# Designing a minibinder for a basic helical face of a DUF1330 protein

This site on a DUF1330 domain-containing protein from Pseudomonadota poses a mixed chemical problem. A small nonpolar patch lies among lysines and arginines, so a binder must cover hydrocarbon while accommodating flexible, positively charged side chains.

Target sequence: MKAYMIVRCVIHDRKKFVNGYGIEAAKLVKKFGGRYLIRAPGAIALEGIEATNNSVVISEWPSKARALEFWNSDEYQKVKKLREGISECKVIVIESEDISSGAKDE

Starting minibinder, 93 residues: MNLDEVERAVSRFIRRVRRLPLDQIEQALSEFLDYLYDNLEPNGGPSPAEAFRLELILERIVWAVLDRAMDFPDSFHREMPRRLDEIYERYQQ

In silico complex, binder last:
């Protein structure tokens, strides 16, 4: 069953975030078997307590165990420090079947 | 070029870079960055929103190139952000 890591970040220094943390994190995501589905700045808060203009990143993983292997790795934990102090991120991992998979029966 | 035109040009470049042979990406990127630099209309007093919009447009180039060029030398990955920063700074002149 596929897993999805969902990141919502307020980014205070985008150049440092992208060119430091983001490039290195992307290398590790690929190394550990993930792939990016969504990278989208400018989230609009419609309901609830949510910061406007969050950046949203969604990556797909072969399993929740593989996503957690990446997250808990020494390599990623070092890279994660590069976004500390310049962003506030909320990160979750979910596991689910893609409900759109039935559309491929044609 | 205004920001709408820049955004469309970046979108076309991203579609192109997804299909280019790997050995053509560095030259294609360099030519495209030269094109943006030469044709972006400077705005000596952009609003914060205009400056932020350009920053986000240029950031898309970083991700699209990285998806194809992850294994390129460190010098490539340092040079691309430097060139994008030059374009951003020119816009603000």
């Amino acid at each position: 069953m596929k897993a999805y890591m969902i990141v919502r970040c307020v980014i205070h220094d985008r150049k440092k975030f992208v060119n430091g943390y983001g490039i290195e994190a992307a290398k590790l995501v690929k190394k550990f078997g993930g792939r990016y589905l969504i990278r989208a700045p400018g989230a609009i808060a419609l309901e609830g307590i949510e910061a406007t203009n969050n950046s949203v990143v969604i990556s797909e993983w072969p399993s929740k165990a593989r996503a957690l292997e990446f997250w808990n790795s020494d390599e990623y934990q070092k890279v994660k420090k590069l976004r500390e102090g310049i962003s506030e991120c909320k990160v979750i991992v979910i596991e689910s079947e893609d409900i759109s998979s039935g559309a491929k029966d044609e | 070029m205004n920001l709408d035109e820049v955004e469309r040009a970046v979108s076309r470049f991203i579609r192109r870079v997804r299909r280019l042979p790997l050995d053509q990406i560095e030259q294609a990127l360099s030519e495209f960055l030269d094109y943006l630099y030469d044709n972006l209309e400077p705005n000596g007093g952009p609003s914060p929103a205009e400056a932020f919009r350009l920053e986000l447009i240029l950031e898309r180039i970083v991700w699209a190139v990285l998806d194809r060029a992850m294994d390129f030398p460190d010098s490539f990955h340092r040079e691309m952000p430097r060139r994008l920063d030059e374009i951003y700074e020119r816009y603000q002149q």

Every structure and binding effect here is computed rather than measured. Each mutant is compared with the template, the best design at that point. Residues numbered 14 to 41 below are the target's, and those from 55 upward are the binder's.

## Helix 3, helix 4 and the connecting loop

The first mutant has phenylalanine in place of Glu55 and tyrosine in place of Leu66, helix 3 residues that rest against the target's Arg14 and Ile23, respectively. With the template as the baseline, the pair lowers predicted affinity. No reliable bound structure emerges, and lost charge cannot be separated from added bulk as the cause.

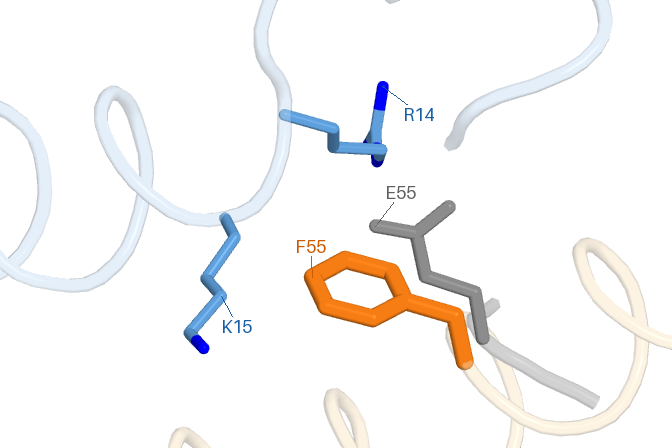
Phenylalanine (orange) in place of Glu55 (gray), with the target's Arg14 and Lys15 (blue). The close-ups each come from a single predicted structure, whose polar contacts are dashed; some don't hold up in repeat predictions, and the text doesn't count them.

Leucine in place of Asp74 changes a helix 4 residue that only grazes the target's Lys27. This mutant's predicted affinity sinks far below the template's, and its placement becomes uncertain. So faint a contact does not explain the loss, though longer-range charge attraction may matter.

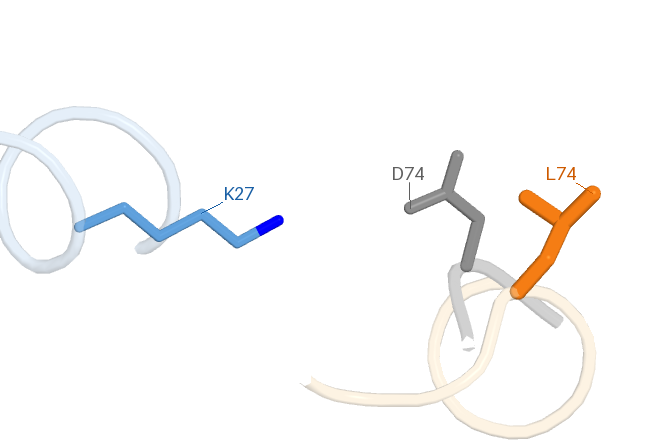
Leucine in place of Asp74, overlaid on the template's pose, with the target's Lys27.

Lysine in place of Tyr88 alters a helix 4 position with no lasting target contact. Predicted binding is tentatively unchanged. Lysine finds no steady partner either, which may explain the indifference, although Met70 loses its contact with the target's Ala26.

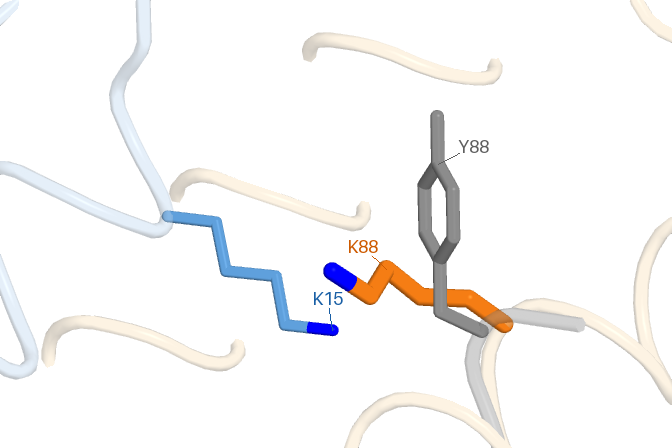
Lysine in place of Tyr88, with the target's Lys15.

Glutamine in place of Trp63 comes with tryptophan in place of Met70. Trp63, on helix 3, covers the target's Val18, Gly22 and Arg39, while Met70, in the loop, lies against Ala26, Lys27 and Lys30. With both engineered in, the target is expected to find the binder a far looser partner. The complex cannot be modelled with confidence, and either mutation could be responsible.

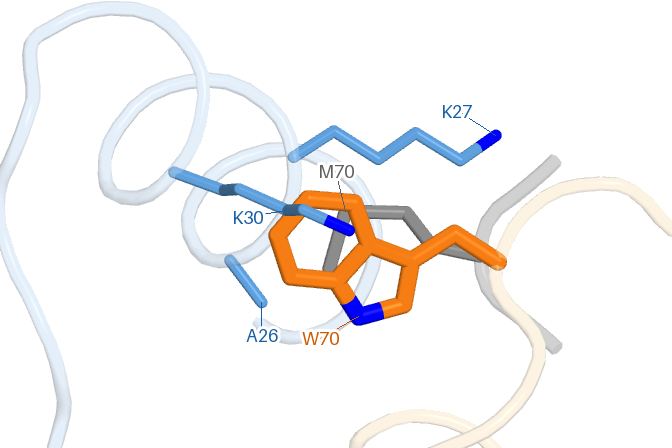
Tryptophan in place of Met70, overlaid on the template's pose, with the target's Ala26, Lys27 and Lys30.

## The flanks, by the target's Arg14, Lys15 and Lys27

The next mutant combines isoleucine in place of Leu56, which meets the target's Arg14 and Pro41 from helix 3, with tryptophan in place of the unengaged Tyr88. Relative to the template, the pair raises predicted affinity, and both mutations are carried forward.

Ile56 keeps the same partners, and Trp88 settles against the target's Lys15, which loses its salt bridge to Asp85. Farther along, Val62 gains contact with the target's Ile23, while Lys27 acquires a salt bridge from Asp74 and a hydrogen bond from His77. The interface may have shifted as a whole, and neither mutation can be credited alone.

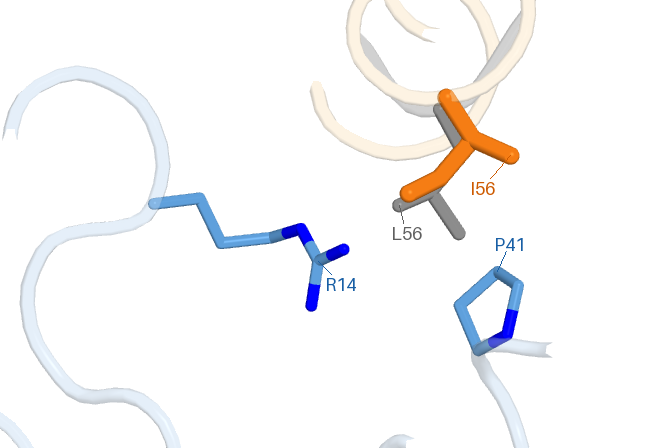
Isoleucine in place of Leu56, with the target's Arg14 and Pro41.

Isoleucine in place of Glu59 is paired with arginine in place of Pro81. Glu59, on helix 3, forms a salt bridge with the target's Arg14 and touches Val18, while Pro81, on helix 4, sits against Asn19. The mutant's predicted affinity falls far below the template's, with no dependable binding geometry. Removing an acid and adding a base plausibly both work against this positive surface.

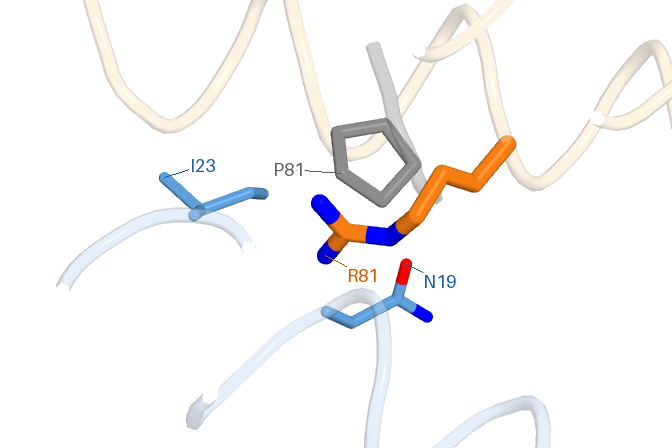
Arginine in place of Pro81, with the target's Asn19 and Ile23.

Serine in place of Asp74 changes a residue that now forms a salt bridge with the target's Lys27. Modelled binding is tentatively reduced. Serine makes no stable contact, and His77 loses its hydrogen bond to Lys27. Val62 gains the target's Val18, and salt bridges link Asp67 to Arg39 and Asp85 to Lys15, but these apparently do not make up for releasing Lys27.

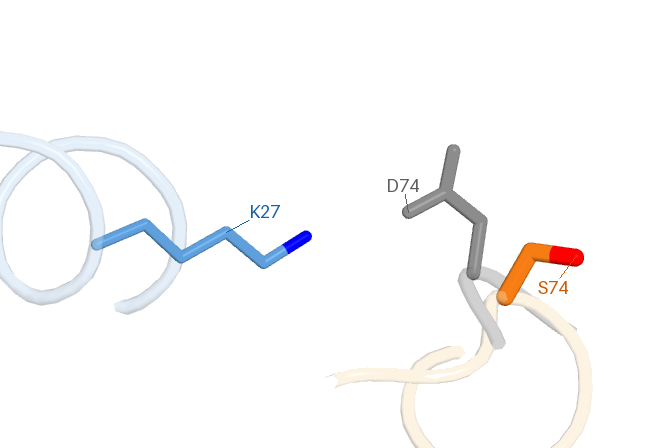
Serine in place of Asp74, with the target's Lys27.

## Around the target's Ile23 and Ala26

Methionine in place of Leu66 puts a more flexible chain where leucine touches the target's Ile23. The target is predicted to find this binder an essentially unchanged partner. Methionine keeps the contact, suggesting that either nonpolar chain serves, and the template retains leucine.

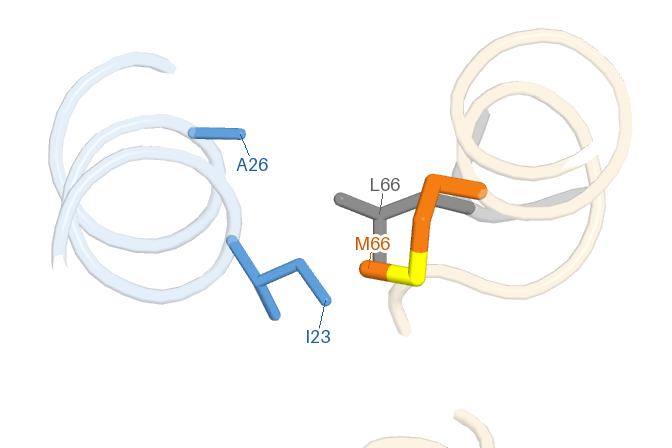
Methionine in place of Leu66, with the target's Ile23 and Ala26.

Leucine in place of Val62 lengthens another helix 3 side chain facing the target's Ile23. Against the template baseline, it raises computed affinity, and this mutant becomes the template. Leu62 has the same partner, so the contacts offer no clear explanation, though the extra carbon may fill the space more closely.

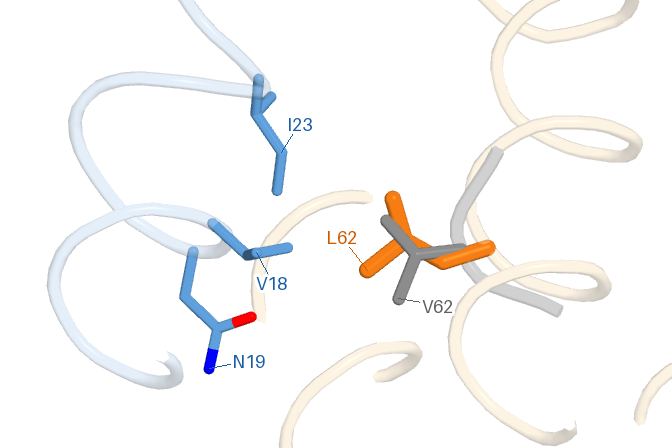
Leucine in place of Val62, with the target's Val18, Asn19 and Ile23.

Proline in place of Met70 changes the loop where it spans the target's Ala26, Lys27 and Lys30. The mutant's affinity, as modelled, probably stays level with the template's. Proline reaches only Lys30, and Asp85 loses a hydrogen bond to the target's Asn19, but Leu66 picks up Ala26. That contact or a stiffer loop may offset the losses. The template keeps methionine.

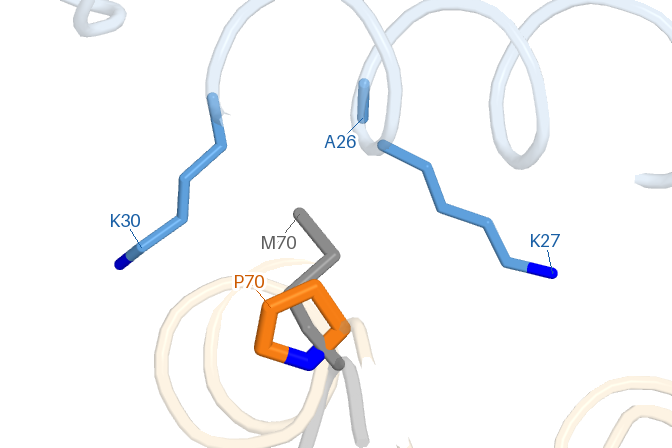
Proline in place of Met70, with the target's Ala26, Lys27 and Lys30.

## From the middle of helix 3 to the loop

Valine in place of Leu62, beside the target's Ile23, accompanies tyrosine in place of Trp63, over Val18, Gly22 and Arg39. Predicted binding after these mutations is greatly reduced. Val62 touches Val18 and Ile23, and Leu66 gains Ala26, but tyrosine misses Gly22. On helix 4, His77 leaves Lys27 and Asp85 loses its hydrogen bond to Asn19. Valine undoes an earlier gain, and the smaller ring probably adds to the cost, although it is not tested alone.

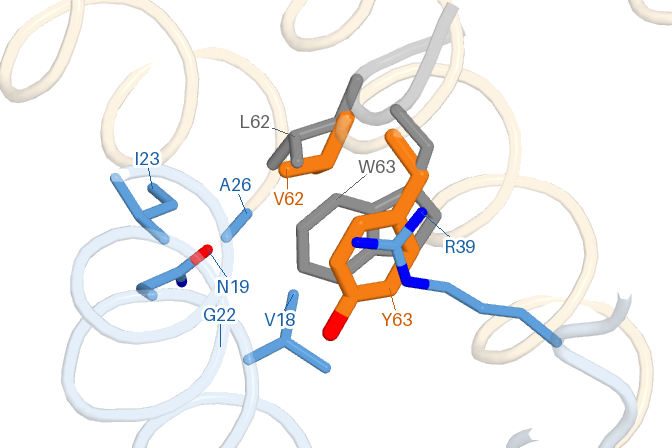
Tyrosine in place of Trp63 and valine in place of Leu62, with target residues including Val18, Gly22, Ile23 and Arg39.

Leucine in place of Glu59 is a single mutation at the residue that pairs with the target's Arg14 and touches Val18. The target is expected to find this binder a much looser partner. No trustworthy complex results, suggesting that hydrocarbon cannot stand in for the salt bridge.

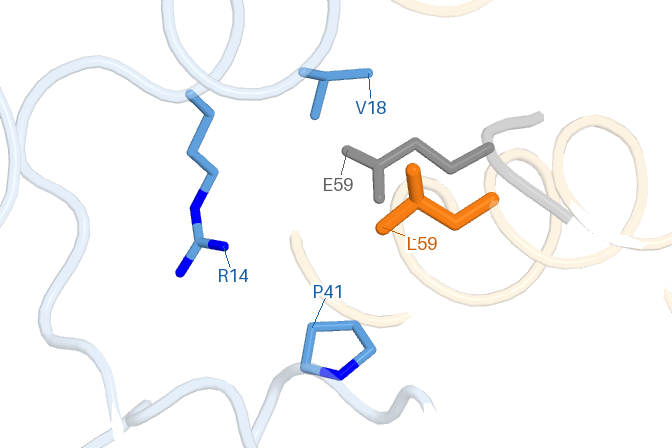
Leucine in place of Glu59, with the target's Arg14, Val18 and Pro41.

Glutamate in place of Trp63 sets an acid where the ring covers the target's Val18, Gly22 and Arg39. Compared with the template, it sharply lowers predicted affinity and leaves the binding mode unresolved. Glycine has no side chain, so it probably leaves a hollow that suits a broad ring better than a charge, even with Arg39 nearby.

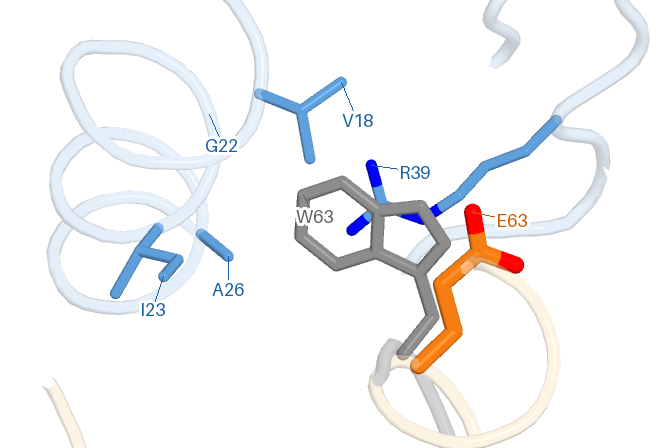
Glutamate in place of Trp63, overlaid on the template's pose, with target residues including Val18, Gly22 and Arg39.

Isoleucine in place of Glu59 returns, now with lysine in place of Met70. The glutamate engages the target's Arg14 and Val18, and the methionine Ala26, Lys27 and Lys30. This mutant's computed affinity drops far below the template's, without a credible bound arrangement. Losing the acid could suffice, and repulsion between lysines may contribute.

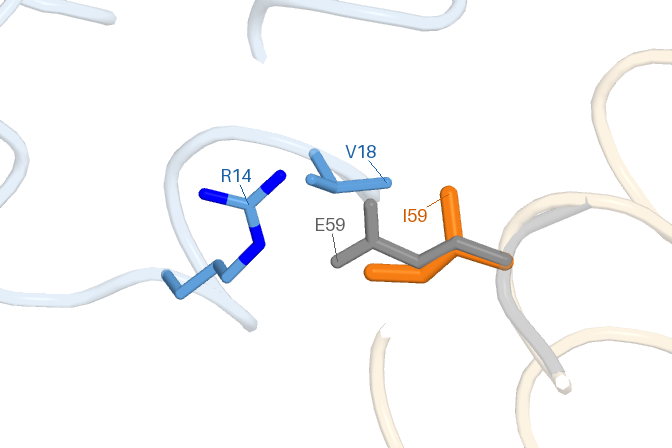
Isoleucine in place of Glu59, overlaid on the template's pose, with the target's Arg14 and Val18.

Aspartate in place of Glu59 shortens the acid facing the target's Arg14 and Val18. With it comes asparagine in place of Asp85, which leans on the target's Lys15 and hydrogen-bonds to Asn19. Predicted binding is tentatively reduced. Asp59 keeps the Arg14 salt bridge, and Glu55 adds its own, but Asp59 misses Val18 and Asn85 merely brushes Lys15. Shorter reach, weaker helix 4 contacts or both may account for the decline.

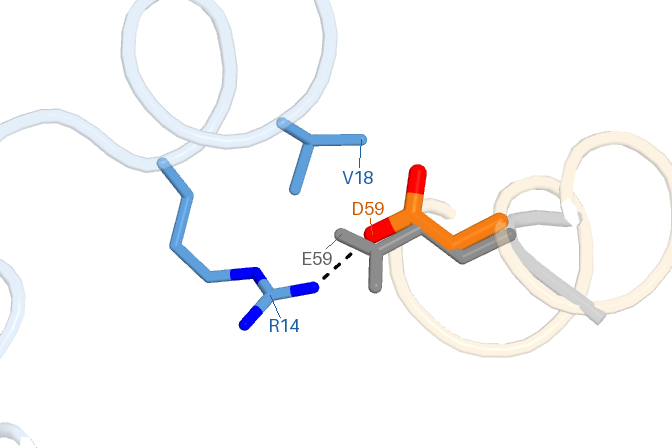
Aspartate in place of Glu59, with the target's Arg14 and Val18.

Phenylalanine in place of Leu62 brings a ring to the contact with the target's Ile23. The target is predicted to find this binder a looser partner. Phe62 touches both Val18 and Ile23, yet His77 parts from Lys27 and the hydrogen bond from Asp85 to Asn19 disappears. The ring may prop helix 4 away from the target.

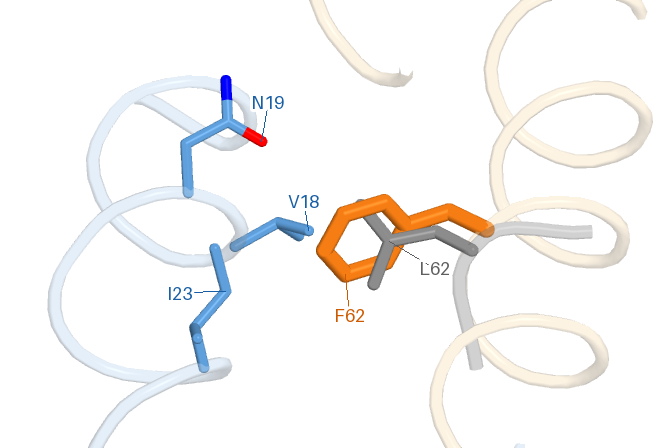
Phenylalanine in place of Leu62, with the target's Val18, Asn19 and Ile23.

Tryptophan in place of Glu59 offers an aromatic face where the acid meets the target's Arg14 and Val18. With the template as the baseline, it greatly lowers modelled affinity, and the binder finds no well-defined position. Tryptophan can stack on arginine, but here that seems no substitute for an opposite charge.

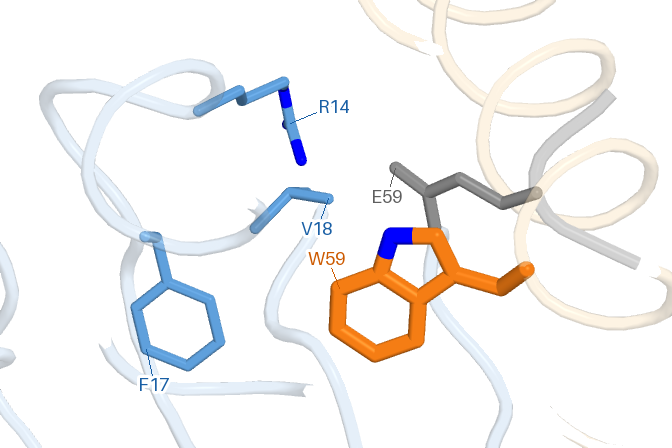
Tryptophan in place of Glu59, with the target's Arg14, Phe17 and Val18.

Phenylalanine in place of Met70 puts a ring in the loop, where methionine touches the target's Ala26, Lys27 and Lys30. The mutant's predicted affinity rises above the template's, and the mutation is kept. Phe70 lies against both lysines, Leu66 takes over Ala26, and Pro81 gains the target's Ile23. A flat, rigid ring probably suits the hydrocarbon stems of the lysines while letting neighbouring residues close in.

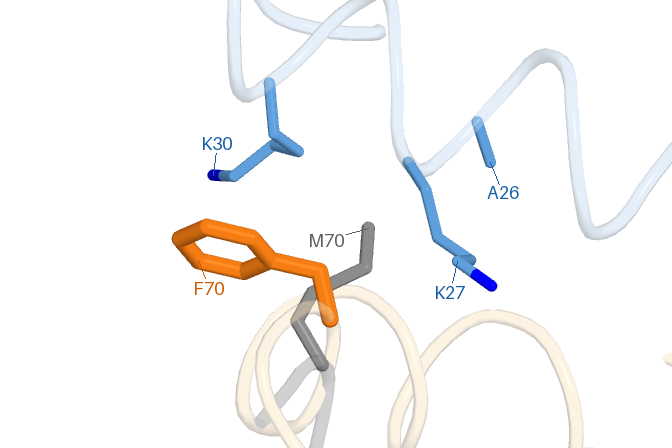
Phenylalanine in place of Met70, with the target's Ala26, Lys27 and Lys30.

## The whole interface

The best design has isoleucine in place of Leu56, leucine in place of Val62, phenylalanine in place of Met70 and tryptophan in place of Tyr88. It is predicted to bind far better than the starting design, and its interface is modelled with confidence.

Final sequence: MNLDEVERAVSRFIRRVRRLPLDQIEQALSEFLDYLYDNLEPNGGPSPAEAFRLEIILERILWAVLDRAFDFPDSFHREMPRRLDEIWERYQQ

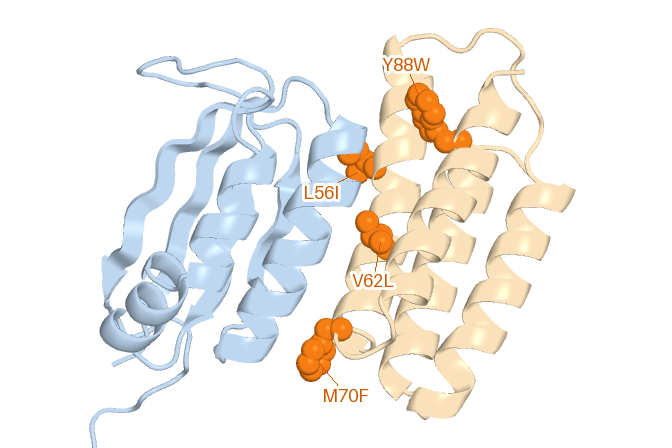
The final complex, with the target pale blue, the binder pale orange and the side chains that differ from the start as orange spheres.

The predictions favor a nonpolar centre with closely matched side chains. Tryptophan at binder position 63 covers the target's Val18, Gly22 and Arg39. Against Ile23, leucine at 62 does better than smaller valine or bulkier phenylalanine, while 66 accepts leucine or methionine. Loop position 70 tolerates proline but does best with phenylalanine. Ile56 and Trp88 are supported only as a pair.

Around that centre, the predictions favor acids facing the target's bases, especially Glu59 at Arg14 and Asp74 at Lys27. The helix 4 hydrogen bonds, from His77 to Lys27 and from Asp85 to Asn19, also look worth preserving. The changes to avoid are replacing Glu59 or Asp74 with uncharged residues, trading Trp63 for a smaller polar side chain, and adding central bulk at the expense of the contacts along the rim.